Mutating a minibinder against tRNA-dihydrouridine synthase

An arginine on a strand, with a lysine and a histidine nearby, gives a basic character to this site on tRNA-dihydrouridine synthase from Pseudomonadota, an enzyme that reduces uridines in tRNA. All structures and effects described here come from computational prediction, not measurement.

Target sequence: MTLSSASNANLQIGSVTVPGTVVLAPMAGITDAPLRRMALRYGASLAVSEMVASDALARGHEETVLRAEGEGVAIHAVQLAGNEPASMARAAKMAEAAGARIIDINMGCPAKRVTTGLAGSALLRDLDLATSIIESVVGAVDVPVTLKTRLGWDDAATVAPELARRAEAIGVQLVTIHARTRCQFYTGRADWAAIRAVRQAVRIPVLANGDLVAAEDAPAMLAASGADGLMIGRGAQGRPWFPGQVQARLAGGSTPADPPLDEQRDVLLELYEGWLSHYGRELGMRCARKHIGWSLAAAAVTAGRPPEAARGWRQRLLTLEEPAQVAQGIRDAFDELAWRAAA

Starting binder, 93 residues: SEEELEEKYKKELLQLLNDLNSFFGDPDYENYEELFSLSFDELKKEIEEELEDEFPYFEYKGSGAAKMFNKFKKAFEEVYDEYYEELEELKKQ

Modelled complex:
Amino acid sequence: MTLSSASNANLQIGSVTVPGTVVLAPMAGITDAPLRRMALRYGASLAVSEMVASDALARGHEETVLRAEGEGVAIHAVQLAGNEPASMARAAKMAEAAGARIIDINMGCPAKRVTTGLAGSALLRDLDLATSIIESVVGAVDVPVTLKTRLGWDDAATVAPELARRAEAIGVQLVTIHARTRCQFYTGRADWAAIRAVRQAVRIPVLANGDLVAAEDAPAMLAASGADGLMIGRGAQGRPWFPGQVQARLAGGSTPADPPLDEQRDVLLELYEGWLSHYGRELGMRCARKHIGWSLAAAAVTAGRPPEAARGWRQRLLTLEEPAQVAQGIRDAFDELAWRAAA
Amino acid sequence: SEEELEEKYKKELLQLLNDLNSFFGDPDYENYEELFSLSFDELKKEIEEELEDEFPYFEYKGSGAAKMFNKFKKAFEEVYDEYYEELEELKKQ
Repeated sequence: MTLSSASNANLQIGSVTVPGTVVLAPMAGITDAPLRRMALRYGASLAVSEMVASDALARGHEETVLRAEGEGVAIHAVQLAGNEPASMARAAKMAEAAGARIIDINMGCPAKRVTTGLAGSALLRDLDLATSIIESVVGAVDVPVTLKTRLGWDDAATVAPELARRAEAIGVQLVTIHARTRCQFYTGRADWAAIRAVRQAVRIPVLANGDLVAAEDAPAMLAASGADGLMIGRGAQGRPWFPGQVQARLAGGSTPADPPLDEQRDVLLELYEGWLSHYGRELGMRCARKHIGWSLAAAAVTAGRPPEAARGWRQRLLTLEEPAQVAQGIRDAFDELAWRAAA
Repeated sequence: SEEELEEKYKKELLQLLNDLNSFFGDPDYENYEELFSLSFDELKKEIEEELEDEFPYFEYKGSGAAKMFNKFKKAFEEVYDEYYEELEELKKQ
């Protein structure tokens, strides 16, 4: 372990210092600016913006959306996805011009059915293509570039260490590894130990990602993976405080408890107003639906109930057509959960 | 068998969903074990409802995001068609 890694409790991403080692993952339709600001308030070290598709760039609308996603966020990290090097470089330049301080490359394997024309030596071509994309992005911008990928492409168990070595040699400043192969996504558990080969292959920081939903498992995840930090996805659904809880656990202190129900209510109400302001009424109400469901399930657990106890409230709230009705329904749901917990 | 055919195409649907989630963010997005426990028809319904609900968001993101999302939507439809076609052929035997 180097002196510049876990013992300092900060990630150094090129010239950018991140305050801590626990990052909120980009999740489309979920990690918008309102949610990222809330997660950062509750102690996430960094929150990555939802991906931007590289193959269509319009300076008008898409640039405006990018700028709005950076509002109120000190370190705007923007994830890009695409499979064409020139398009990725152009998107990276646009994101940097729009205020991104970190560009994250999503190295997701394009689905065969979504892309046409992949033939022959697809595995070898994918690695060379991946290298070309990384080179194009690093060459296009002055801000740090990071990479997010899986352990393996299609059934290839060891691609991640070699890809990470190439990425580091090109100038990538951090790698995040999801601890499942593409084919393992629905079976077994994430193989955190497999990330260790990536950590051993590079000197830049490595984040471990996959299956962390309980803060008490975070030390085991770091120990098994050898990672310098963690990226949290599904575990933060309905729980913007979860990344901060994980950070506190890793720092050696006690894990903060979940906020009490009245605080959880106020967080959701603030987020709801944030989504309405960010997207407008109609789209804001639609974007809020998943969060409302997840937040009520988390609240049920705080109240000592199974998450299913919130299902009736979720169903009622999702049928409401007026924002004020939804906000009042949220208050009523939390009041009922609080009353039952005291009884 | 019909059971083996169903499992094959459920795996393809979930792999495609995971590819969509991975392309647009983080594949750690869904609880895929719960989704896999559904029948093919139940899983198809869940996916169709999710995709229909999310489309306005991708239009908001811009034409590039919407275009790619529609390619995924078409890919799902191809899987549905292939499953039902093969199921019909299997039942003729």

What happens on mutating binder Tyr57 to Asp? This helix 3 tyrosine lies against target Gly29, Tyr279 and Cys287 and hydrogen-bonds to target Glu50.

Result: The variant ranks far lower than the start. Asp57 forms a salt bridge with target Arg286 and the binder shifts. One charge pair probably cannot replace the ring's packing.

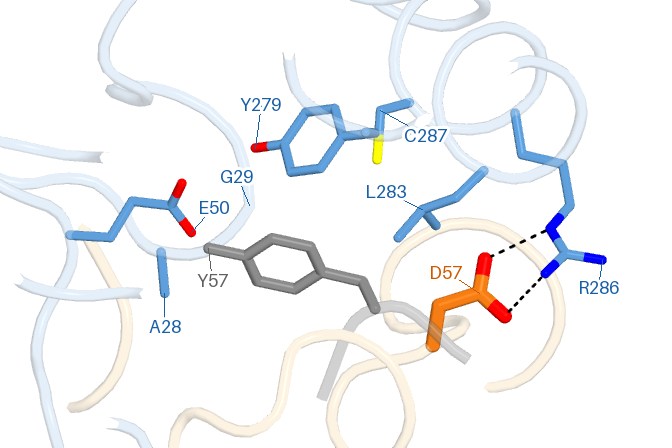
Tyr57 to Asp near target Tyr279 and Arg286, with the old side chain gray, the new one orange and target residues blue. Throughout, dashed lines are the polar contacts of just the one model drawn; the text follows the consensus of the predictions, so the two can differ.

What about Pro27 to Asp, where the binder's loop rests on target Arg150 and His178?

Result: Predicted affinity is lower. Asp27 keeps contact with His178 and pairs with target Lys148, but proline's rigidity may matter more for shaping the loop.

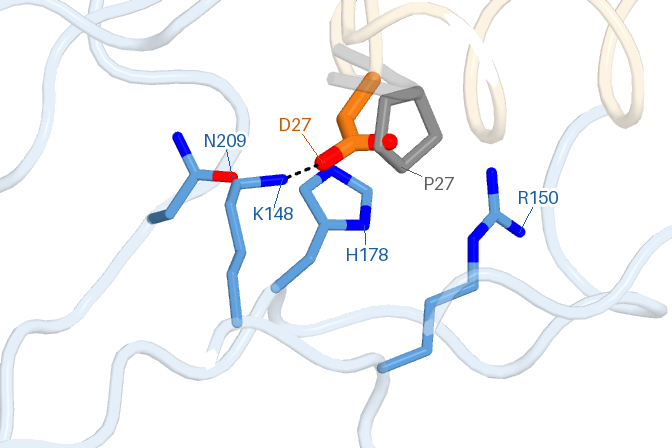
Pro27 to Asp beside target Lys148, Arg150 and His178.

How do Asp19 to Tyr, Asp28 to Tyr, Tyr32 to Met and Ala75 to Asp fare together? On the target, Asp19 pairs with Arg182, Asp28 bonds to the backbone of Asp211 and Arg234, Tyr32 touches Phe185 and Tyr186, and Ala75 meets Arg113.

Result: The calculation strongly disfavors the set. The binder moves, Tyr19 lies against Arg113, and the other three have no lasting contact. No single mutation can be blamed.

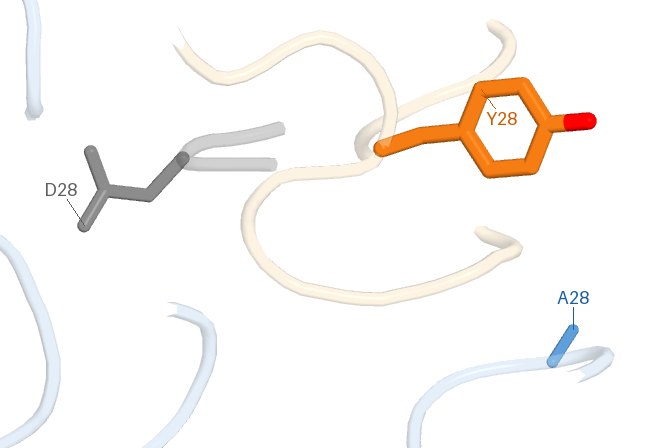
Asp28 to Tyr near target Ala28, with the old binder overlaid on the new pose.

What follows from Ser22 to Arg with Glu59 to Leu? The backbone of Ser22, in helix 1, bonds to target Asn106, while Glu59 grazes target His61.

Result: The pair is expected to hurt. Arg22 keeps the backbone bond but sits against target Arg150, and Leu59 has no steady partner. Repulsion between the arginines is a plausible cause.

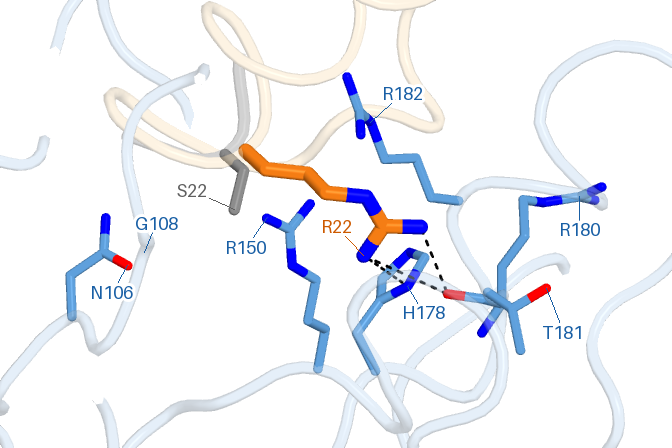
Ser22 to Arg near target Asn106 and Arg150.

What does Ala75 to Tyr do, where helix 4 meets target Arg113?

Result: It is computed to be unfavorable. Tyr75 still touches Arg113, but hydrogen bonds elsewhere to target Arg150, Asn106 and Pro26 disappear. The added bulk may disturb how the binder sits.

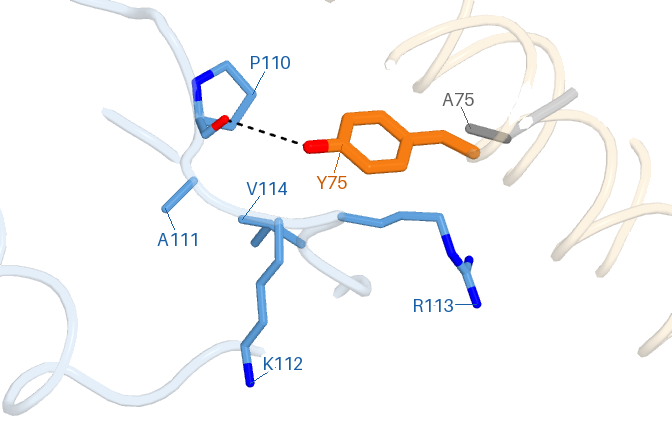
Ala75 to Tyr beside target Arg113 and Val114.

And Gly25 to Leu with Pro27 to Gln? In the binder's loop, the glycine backbone bonds to target Asn106 and the proline contacts target Arg150 and His178.

Result: This variant ranks lower. In a shifted pose, Leu25 meets target Ile30 and Gln27 meets target Arg234. The loop's shape may depend on the unusual backbone preferences of glycine and proline.

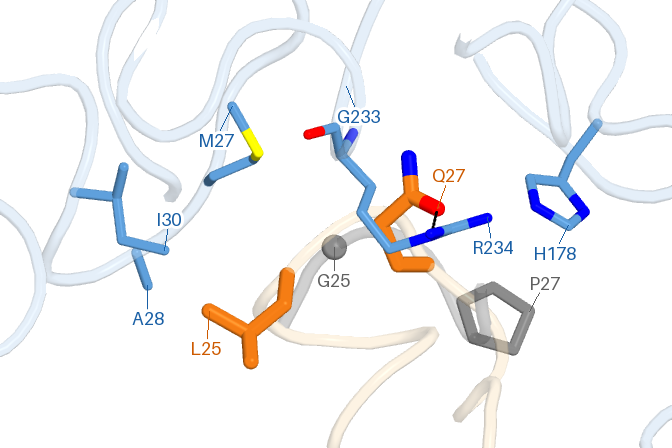
Gly25 to Leu and Pro27 to Gln near target Ile30 and Arg234, with the old binder overlaid on the new pose.

What comes of Leu16 to Thr, Phe23 to Tyr, Tyr32 to Glu and Lys61 to Phe? Leu16 and Lys61 only skim the target, Phe23 nestles against target Met51 and Ala81, and Tyr32 against target Phe185 and Tyr186.

Result: Predicted affinity is much lower. Tyr23 keeps the old contacts and Phe61 reaches target Glu50, Val52 and Val65, but Thr16 and Glu32 lack stable partners. Lost aromatic packing at position 32 may contribute.

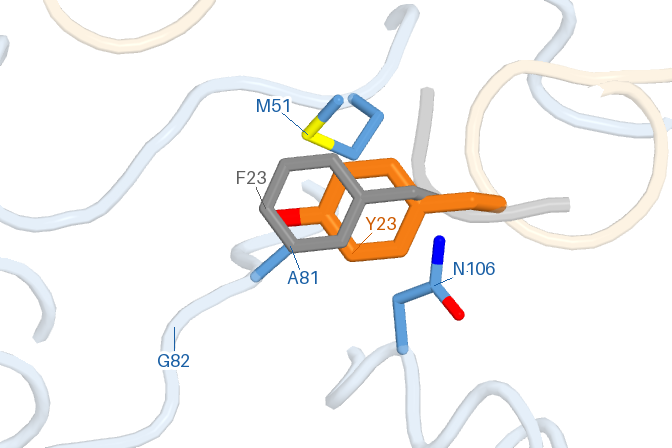
Phe23 to Tyr beside target Met51, Ala81 and Asn106.

How does the binder respond to Glu50 to His with Glu59 to Gln? In helix 3, its Glu50 forms a salt bridge with target Lys290, and Glu59 brushes target His61.

Result: The variant ranks higher and replaces the start as the current lead. His50 has no steady contact, Gln59 still brushes His61, and binder Tyr57 gains a hydrogen bond to the backbone of target Gly29. These contacts do not clearly explain the gain.

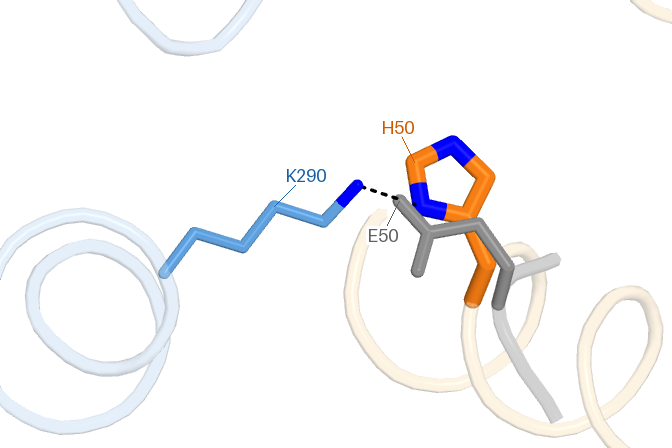
Binder Glu50 to His near target Lys290.

What if the current lead takes Pro56 to Leu, Ala65 to Ile, Lys71 to Val and Phe72 to Met? Pro56 touches target Arg286, Ala65 target Val52, and the other two target Val114.

Result: The combination is disfavored by the calculation. The binder repositions and Leu56 loses contact, while Ile65, Val71 and Met72 meet target Met51, Val114 and Ala111 respectively. The reshaped helical surfaces may fit less well.

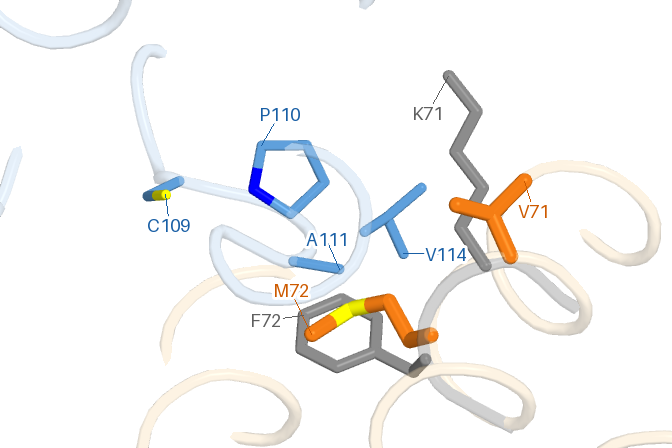
Phe72 to Met and Lys71 to Val near target Ala111 and Val114, with the old binder overlaid on the new pose.

What is the effect of Ser22 to Tyr? In the current lead, this serine hydrogen-bonds to target Asn106 and Arg150.

Result: Predicted affinity is lower. On the target, Tyr22 contacts Gly108 and His178 and bonds to the backbone of Thr149 and Arg150. Binder Asp26 and Pro27 lose some contacts, however, suggesting that the ring crowds the loop.

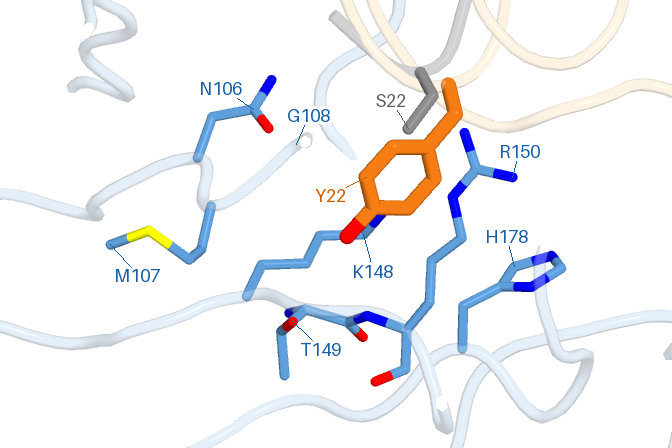
Ser22 to Tyr among target Gly108, Thr149, Arg150 and His178.

How about Glu52 to Tyr with Pro56 to Gln? In helix 3, the glutamate grazes target Arg286 and the proline leans on it.

Result: The variant ranks far lower. Neither new residue holds a contact, and binder Ser22 and Asp26 lose backbone bonds. Pro56 may help shape this helix, though the small local contacts hardly explain so large a drop.

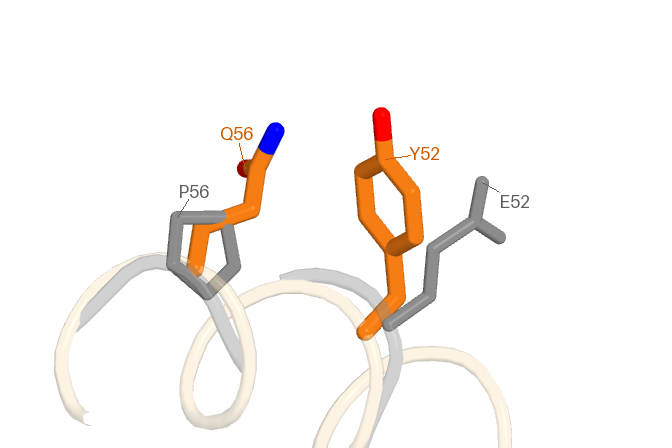
Pro56 to Gln and Glu52 to Tyr, with the old binder overlaid on the new pose and no target residue close enough to draw.

What do Gly25 to Ile and Lys61 to Gln bring? Gly25 now lightly touches target Pro26, Gln79, Asn106 and Lys148, and Lys61 bonds to the backbone of target Glu50.

Result: They are computed to be strongly unfavorable. Ile25 contacts target Met27, Gln61 loses the bond, and binder Asp26 leaves target Ala25 and Pro26. As with leucine, position 25 may lack room, although neither variant isolates it.

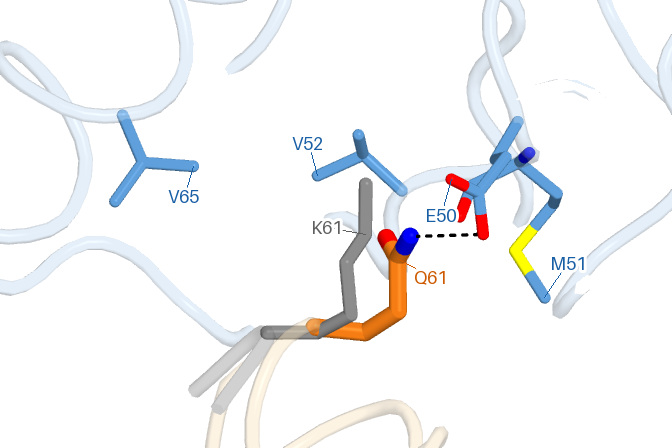
Lys61 to Gln near target Glu50, Met51 and Val52.

Where do Asp26 to Gly, Asp28 to Gly, Tyr32 to Trp and Phe58 to Arg leave the design? The aspartates pair with target Lys148 and Arg234 respectively, amid hydrogen bonds. Tyr32 rests on target Phe185 and Tyr186, and Phe58 on target Ala28.

Result: Predicted affinity is far lower. Trp32 preserves its packing, but Gly26 and Arg58 make only faint contact and Gly28 none that lasts. Losing the aspartates' polar network is a likely cause.

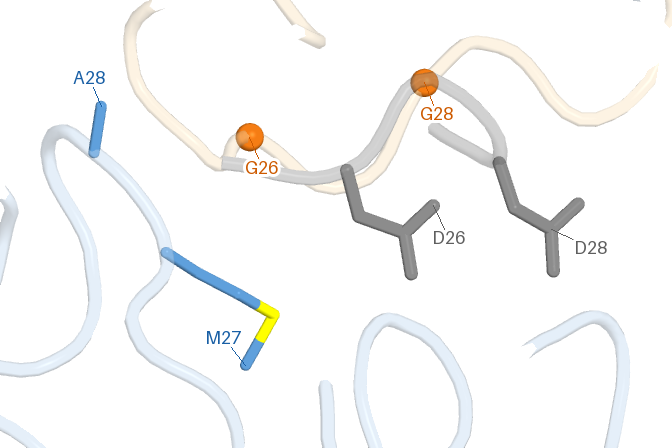
Asp26 to Gly and Asp28 to Gly near target Met27 and Ala28, with the old binder overlaid on the new pose.

What happens with Asn18 to Tyr? This helix 1 asparagine hydrogen-bonds to target Arg150 and touches target Phe185.

Result: The mutation is expected to help and joins His50 and Gln59 in the current lead. Tyr18 lies against target Arg150, His178 and Phe185 and hydrogen-bonds to His178. A ring with a polar tip probably suits this partly aromatic, partly polar patch.

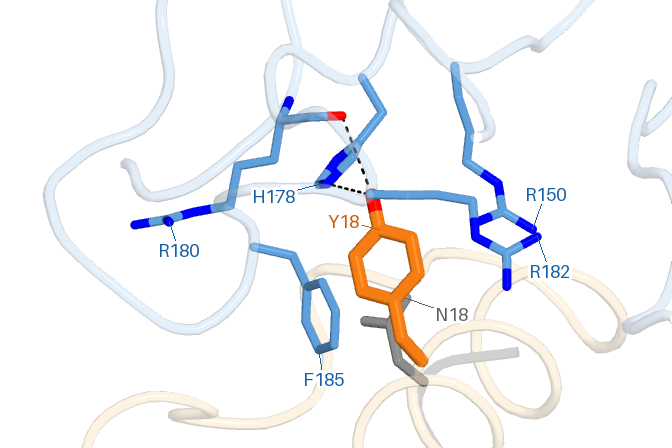
Asn18 to Tyr beside target Arg150, His178 and Phe185.

And Glu30 to Tyr, at a binder loop position whose backbone bonds to target Arg234?

Result: The ranking is essentially unchanged, and the current lead stays. Tyr30 makes the same bond, which presumably depends little on the side chain.

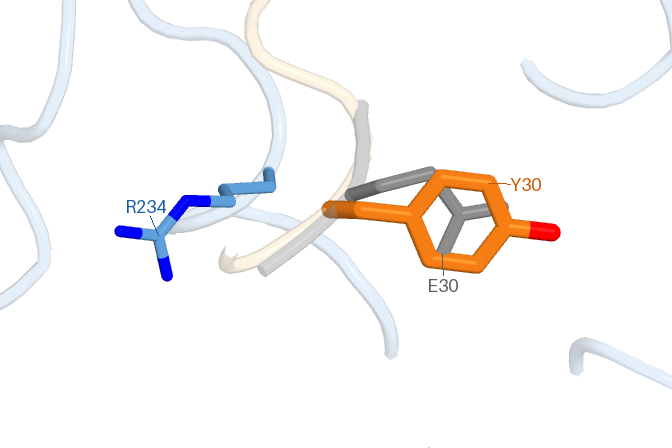
Glu30 to Tyr beside target Arg234.

How do Tyr18 to Asn, Ser22 to Glu, Glu30 to Tyr and Phe55 to Glu fare together? Tyr18 contacts target Arg150, His178 and Phe185. The backbones of Ser22 and Glu30 bond to target Asn106 and Arg234 respectively, and Phe55 has no regular target partner.

Result: The calculation favors this variant, which becomes the current lead. Glu22 keeps its backbone bond, touches target Gly108 and forms a salt bridge with Arg150, to which Asn18 again hydrogen-bonds. Tyr30 keeps its bond and Glu55 has no steady contact. Charge pairing at position 22 is a plausible reason, consistent with the arginine and tyrosine variants, but its share is not isolated.

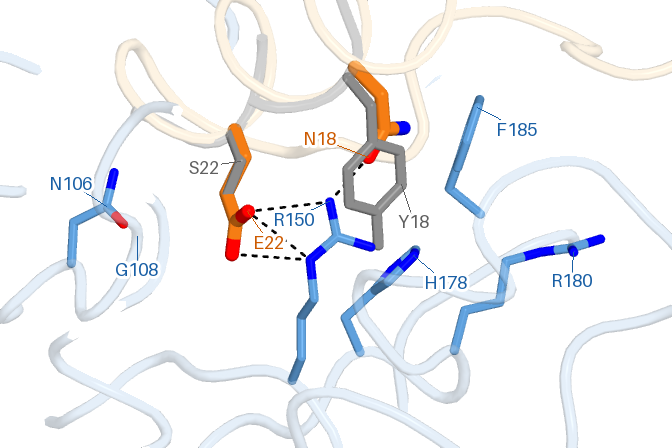
Tyr18 to Asn and Ser22 to Glu near target Asn106, Gly108 and Arg150.

This last variant is the best overall and ranks far higher than the start, with a confidently predicted interface. It carries Ser22 to Glu, Glu30 to Tyr, Glu50 to His, Phe55 to Glu and Glu59 to Gln.

Final sequence: SEEELEEKYKKELLQLLNDLNEFFGDPDYYNYEELFSLSFDELKKEIEEHLEDEEPYFQYKGSGAAKMFNKFKKAFEEVYDEYYEELEELKKQ

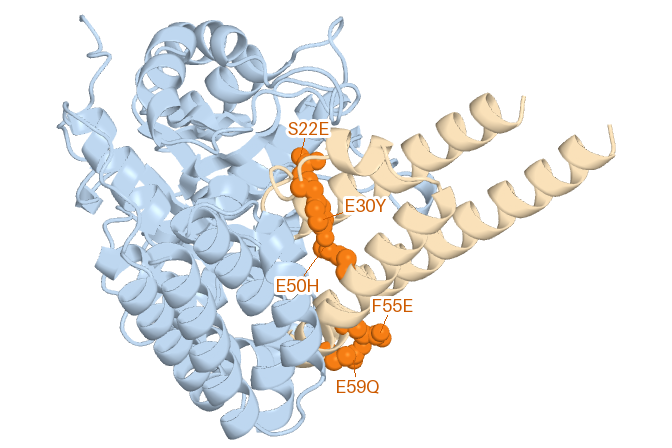
The final complex, with the target pale blue, the binder pale orange and side chains that differ from the start as orange spheres.

What does this target want from a binder? The predictions favor acidic side chains facing its basic ones: binder Glu22 at target Arg150, Asp26 at Lys148 and Asp28 at Arg234, with Gly25 and Pro27 retained in the binder's loop. Around this core they favor aromatic packing, with binder Tyr57 against target Tyr279 and Cys287, Tyr32 against Phe185 and Tyr186, and Phe23 and Phe24 against Val52. Binder position 18 does better as tyrosine alongside Ser22, while the best design pairs Asn18 with Glu22. Position 30 accepts glutamate or tyrosine.

The predictions disfavor aspartate at binder positions 27 and 57 and tyrosine at 22 and 75. Less certainly, because the evidence comes from combined mutations, they also argue against bulk at 25, positive charge at 22, a nonaromatic residue at 32, and replacing Pro56 or the loop aspartates.